# Reshaping a nanobody's interface with a cyanobacterial nucleotidyltransferase

The target, a nucleotidyltransferase from Cyanophyceae: MAKTIAQLTPAERLQFDPTRNLGQSLAPQRWESAWSRLPELKKLLQDEFGATRVVVFGSLAAKETFTCWSDIDLAVWGIVPERFYAAVAVLNDQSPDIKVDLVDAERCRSLVLRQVIEDEGVEL

The starting binder, a nanobody: QVQLQESGGGLVQPGGSLRLSCAASGDISGIIFMGWYRQSPGKQRELVATIFLNGGTDHVYSVKGRFTISRENAKNAWYLQMNSLKPEDTGVYYCHAFSLDLGFSWGQGTQVTVSS

The site centers on a target helix bearing W31, E32, W35 and P39, flanked by a loop around A62 and the C-terminal stretch ending at L124. The nanobody meets it with all three CDRs and part of its framework, where R45 forms a salt bridge to target E32. Numbering is sequential along each chain, not by an antibody scheme. All structures and outcomes here are computed predictions, not measurements.

## L53N

Binder L53, in CDR2, has no stable partner on the target. With asparagine there, the design ranks better and becomes the current lead. N53 only grazes target V122 and E123, but the pose moves: binder D58 reaches target K63, while binder H59 loses a hydrogen bond to the backbone of target D119. A polar side chain may suit this largely unburied position.

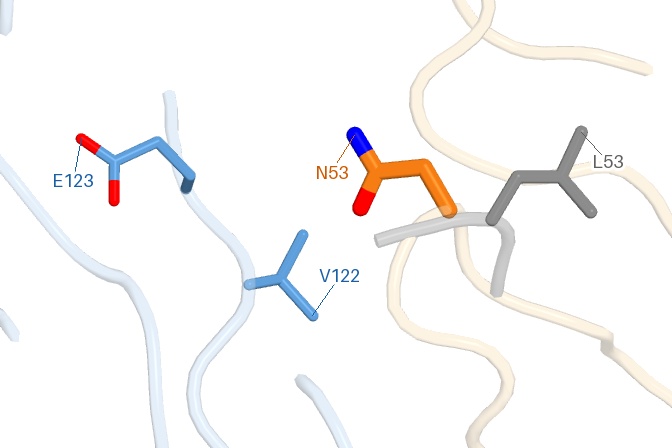
L53N beside target V122 and E123, with the old side chain gray, the new one orange and target residues blue. These views use one predicted model apiece and draw its polar contacts as dashes; some don't hold up in repeat predictions, and the text doesn't count them.

## F33L + D58N

Binder F33, in CDR1, lies against target W31 and W35, and D58, in CDR2, against target K63. The pair is expected to make a stronger binder, and both changes are kept. In a shifted pose, L33 retains both tryptophans and N58 meets target A62. Leucine may fit the tryptophans more easily, though neither change can be credited alone.

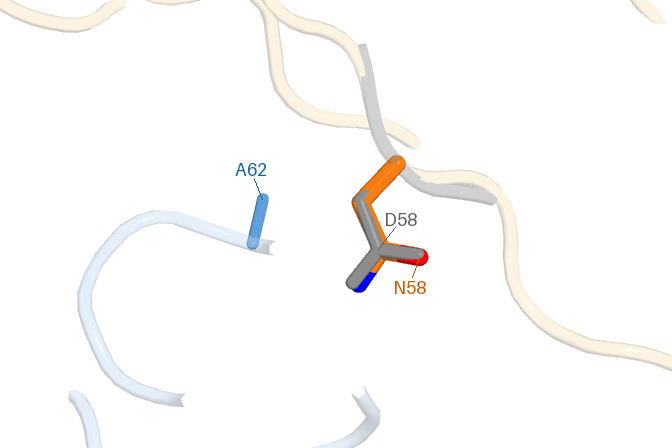
D58N near target A62, with the old binder laid onto the new pose.

## L33F + N53L

These changes restore the starting residues where L33 touches target W31 and W35 and N53 brushes V122. The design ranks far worse than the current lead. F33 reaches the same tryptophans, but L53 finds no lasting contact, and binder N54 loses its hydrogen bond to the backbone of target G121. N58 without the other two gains is apparently not enough.

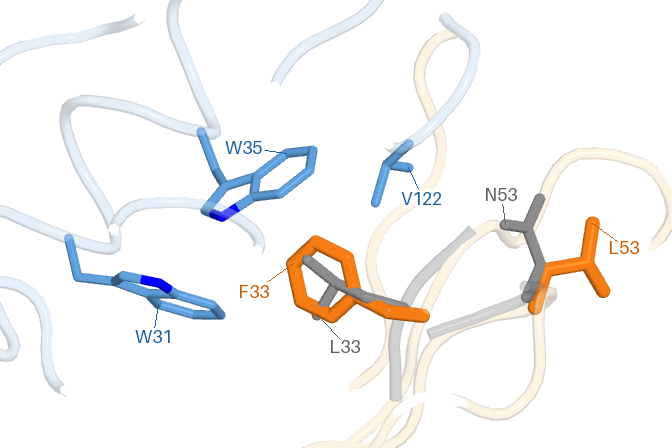
L33F and N53L with target W31, W35 and V122.

## F52I + L100H

Binder F52, in CDR2, sits among target W35, A61, A62 and V122, while L100, in CDR3, covers target P39 and L124. Replacing both is expected to give a much weaker binder. No reliable pose emerges, so I can only infer that losing a ring and adding polarity disrupts these nonpolar patches.

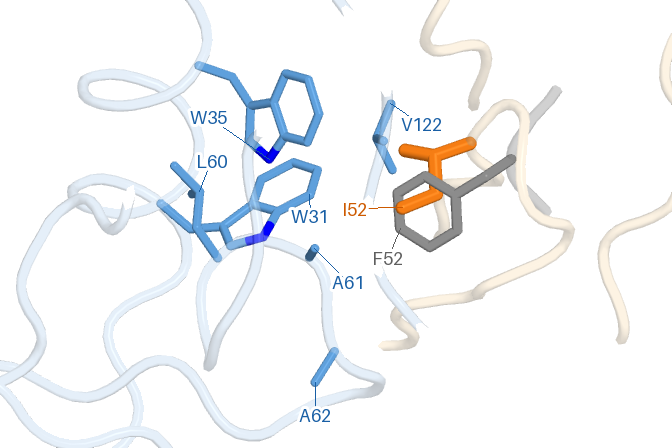
F52I with target W31, W35, L60, A61, A62 and V122.

## L33E + F52N

Binder L33 and F52 both rest on target W35, with L33 also reaching W31 and F52 the alanines and V122. This design ranks far worse, and its placement is uncertain. Burying a carboxylate and an amide on such a hydrophobic surface would probably cost hydration with little in return.

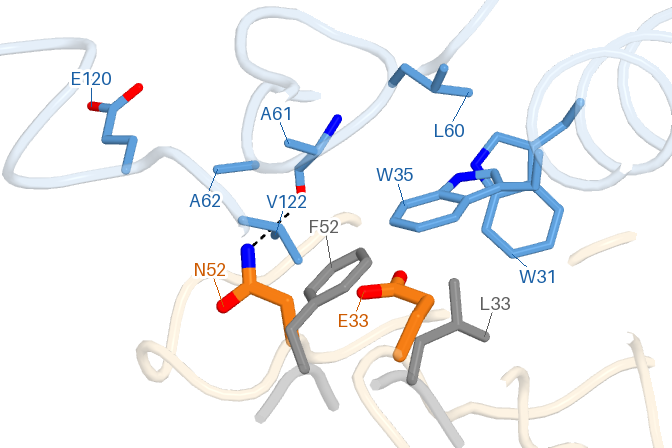
F52N and L33E with target W31, W35, A61, A62 and V122.

## L33F + F104L

Binder L33 shares target W31 and W35 with F104 in CDR3, which also touches target E32. Swapping their side chains ranks far worse. The pose shifts, and although F33 keeps both tryptophans, L104 retains only E32 and binder T50 leaves W31. A ring at 33 seemingly cannot stand in for one at 104.

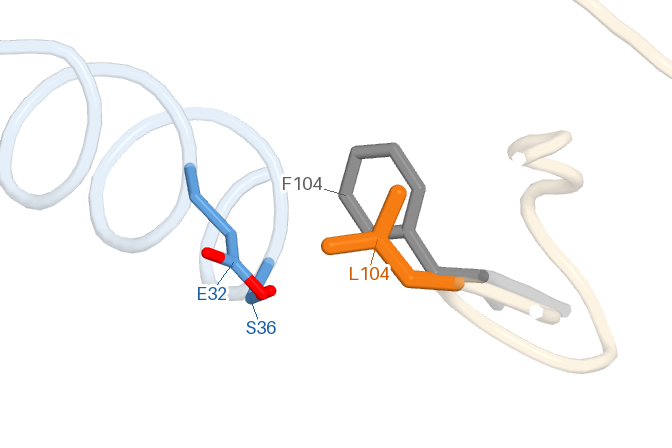
F104L near target E32 and S36, with the old binder laid onto the new pose.

## N53D + F98L

Binder N53 skims target V122, and F98, in CDR3, lies along the helix at target W35, S36 and P39. A much weaker binder is expected, and the complex cannot be placed with confidence. Leucine may cover too little of the helix, or aspartate may be repelled by target E123.

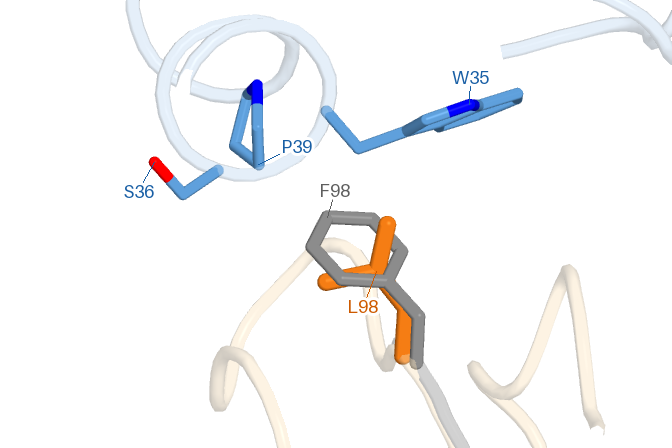
F98L with target W35, S36 and P39.

## T57S + F98V

Binder T57, in CDR2, has only a glancing contact with target A62, whereas F98 spans W35, S36 and P39. Shrinking both ranks far worse and leaves no dependable pose. I suspect position 98, which has more packing to lose, but this pair cannot establish that.

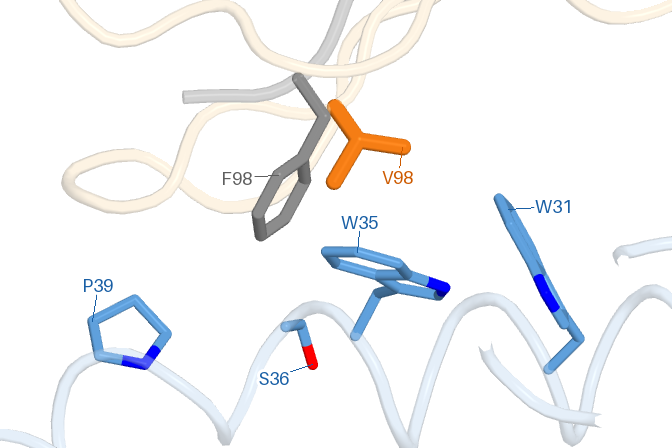
F98V with target W31, W35, S36 and P39.

## N58L + F98Y

Binder N58 rests on target A62, and F98 on W35, S36 and P39. The design ranks worse than the current lead. In the altered pose, L58 only brushes target W31, S59, A62 and E64. Y98 stays on W35 and hydrogen-bonds to its backbone, but gives up S36 and P39. The new bond may not repay the packing lost at both positions.

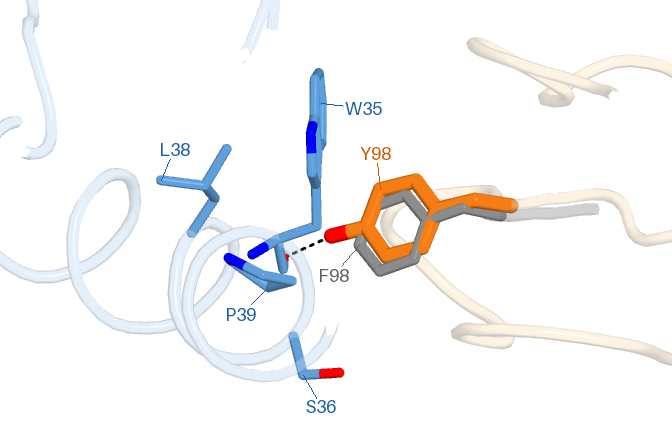
F98Y with target W35, S36, L38 and P39.

## F52L + F98Y

Binder F52 and F98 both lean on target W35, one extending toward A61, A62 and V122, the other toward S36 and P39. This combination is expected to be a far weaker binder, with no trustworthy pose. Since Y98 allows a defined complex alongside L58, losing the ring at 52 is the likelier cause.

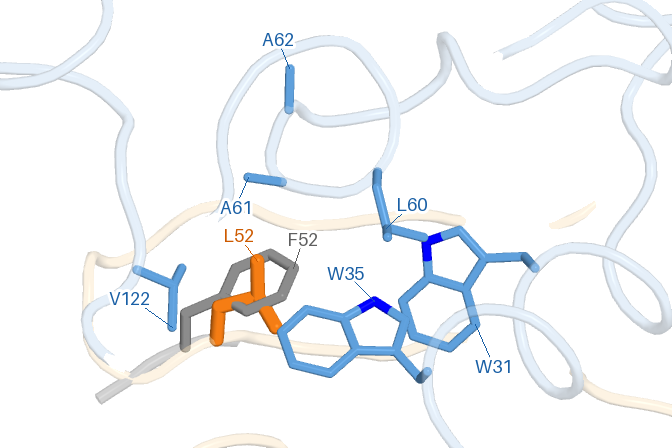
F52L with target W31, W35, L60, A61, A62 and V122.

## F104L

Here the only change is to binder F104, which covers target W31, E32 and W35. The result ranks far worse, and the prediction settles on no clear arrangement. Leucine is also hydrophobic, so the size and flat face of phenylalanine probably matter. This change could by itself account for the earlier drop with L33F + F104L.

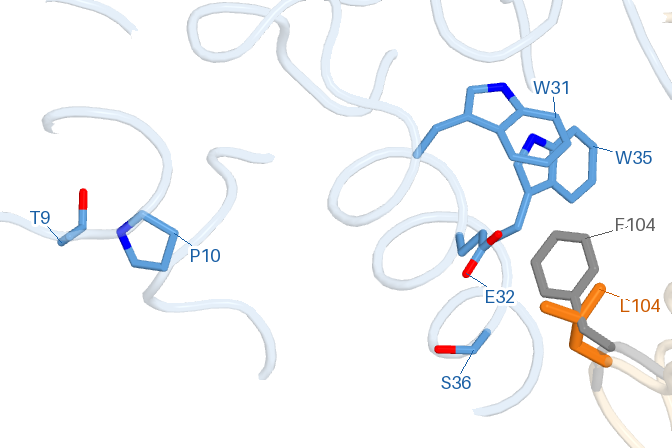
F104L with target W31, E32, W35 and S36.

## N58F + L100M

Binder N58 contacts target A62, and L100 contacts P39 and L124. The design is expected to be a stronger binder and becomes the current lead, with both changes kept. As the pose adjusts, F58 adds target T65, and M100 adds L38 and K42. Flexible methionine plausibly reaches farther along the helix while the ring covers more of the loop, though their contributions cannot be separated.

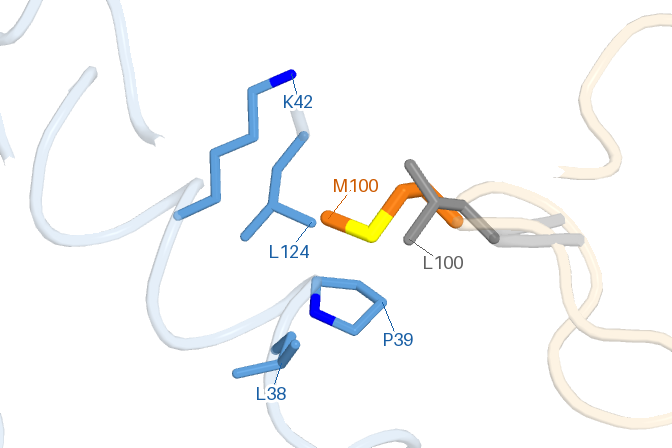
L100M with target L38, P39, K42 and L124.

## I32V + M100T

Binder I32, in CDR1, touches target W35, and M100 spans L38, P39, K42 and L124. Shortening both ranks far worse than the current lead. The nanobody shifts, so that V32 adds target V122 and binder F52 adds W31, but T100 keeps only L124. The lost reach to the helix probably outweighs those gains.

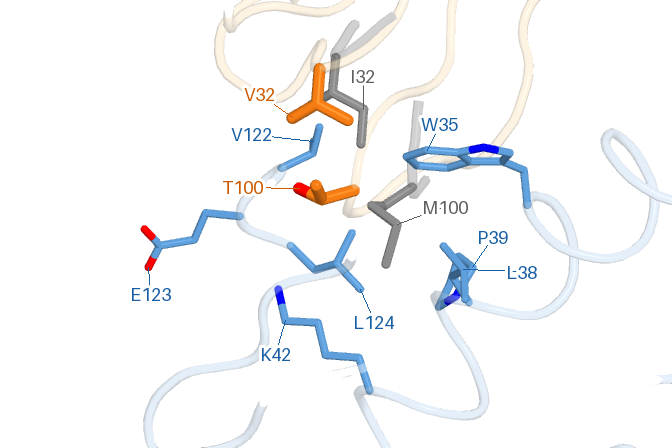
M100T and I32V with target W35, L38, P39, K42, V122 and L124.

## F98V

Binder F98, still against target W35, S36 and P39, now changes alone. The expected result is a much weaker binder, with no well-defined pose. Valine is probably too short to span this stretch of helix, which would also explain T57S + F98V without blaming serine.

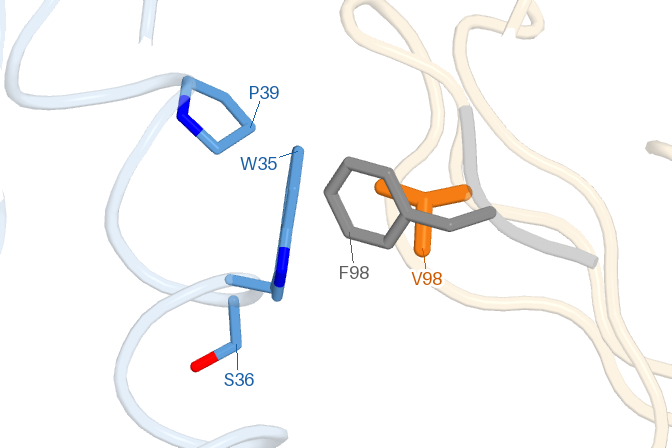
F98V with target W35, S36 and P39.

## F104R

Arginine replaces the binder ring that lies over target W31, E32 and W35. The design ranks far worse. The pose changes, and R104 hydrogen-bonds to the backbone of E32 but leaves both tryptophans, while binder R45 loses its salt bridge. As with leucine, the missing aromatic packing is the likely problem, and the nearby acid offers no rescue.

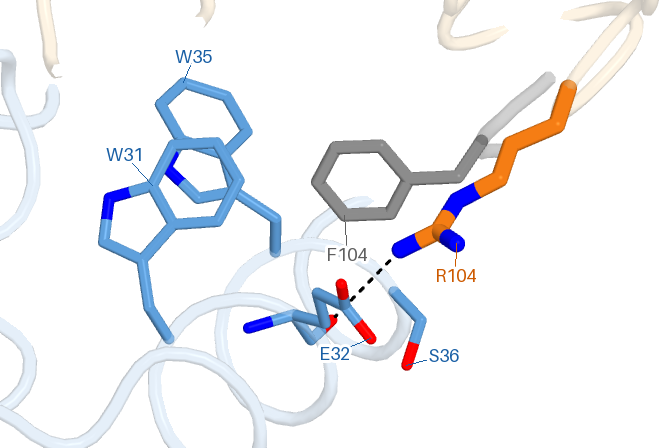
F104R with target W31, E32, W35 and S36.

## F52H + F98S

Binder F52 bridges target W35 to A61, A62 and V122, and F98 bridges it to S36 and P39. With both replaced, the nanobody is expected to be a far weaker binder, and its position is unresolved. Smaller, more polar side chains probably leave W35 poorly covered.

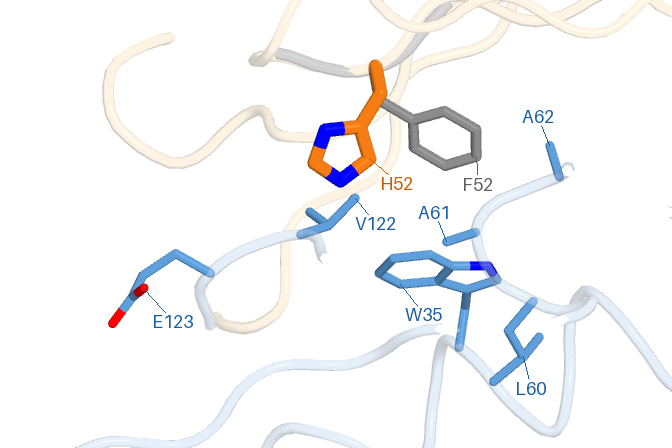
F52H with target W35, A61, A62 and V122, with the variant laid onto the earlier design's pose.

## The best design

The best design overall carries F33L + L53N + D58F + L100M, with position 58 changed by way of asparagine. It ranks far better than the start, and its interface is predicted with confidence.

Its sequence: QVQLQESGGGLVQPGGSLRLSCAASGDISGIILMGWYRQSPGKQRELVATIFNNGGTFHVYSVKGRFTISRENAKNAWYLQMNSLKPEDTGVYYCHAFSMDLGFSWGQGTQVTVSS

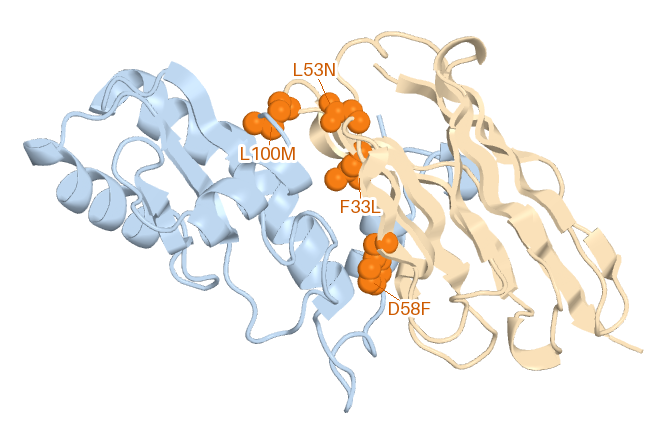
The final complex, with the target pale blue, the binder pale orange and side chains that differ from the start as orange spheres.

## What this target wants

The predictions favor broad hydrophobic cover of target W31 and W35. Binder positions 52, 98 and 104 carry that core, and each does best as phenylalanine. Single changes support this at 98 and 104, while the evidence at 52 comes only from pairs. Binder I32, L33 and L47 fill in around the tryptophans.

At the edges, the favored design has a long, flexible nonpolar side chain at 100 reaching target L38, P39, K42 and L124, a ring at 58 over A62 and T65, and a neutral polar asparagine at 53. It keeps the salt bridge from binder R45 to target E32, which binder W106 also touches, and the hydrogen bonds from binder N54 to the backbone of target E120 and G121.

The predictions argue against shrinking the core rings, putting charged or polar groups against the tryptophans, shortening position 100, or trading broad packing for a new hydrogen bond.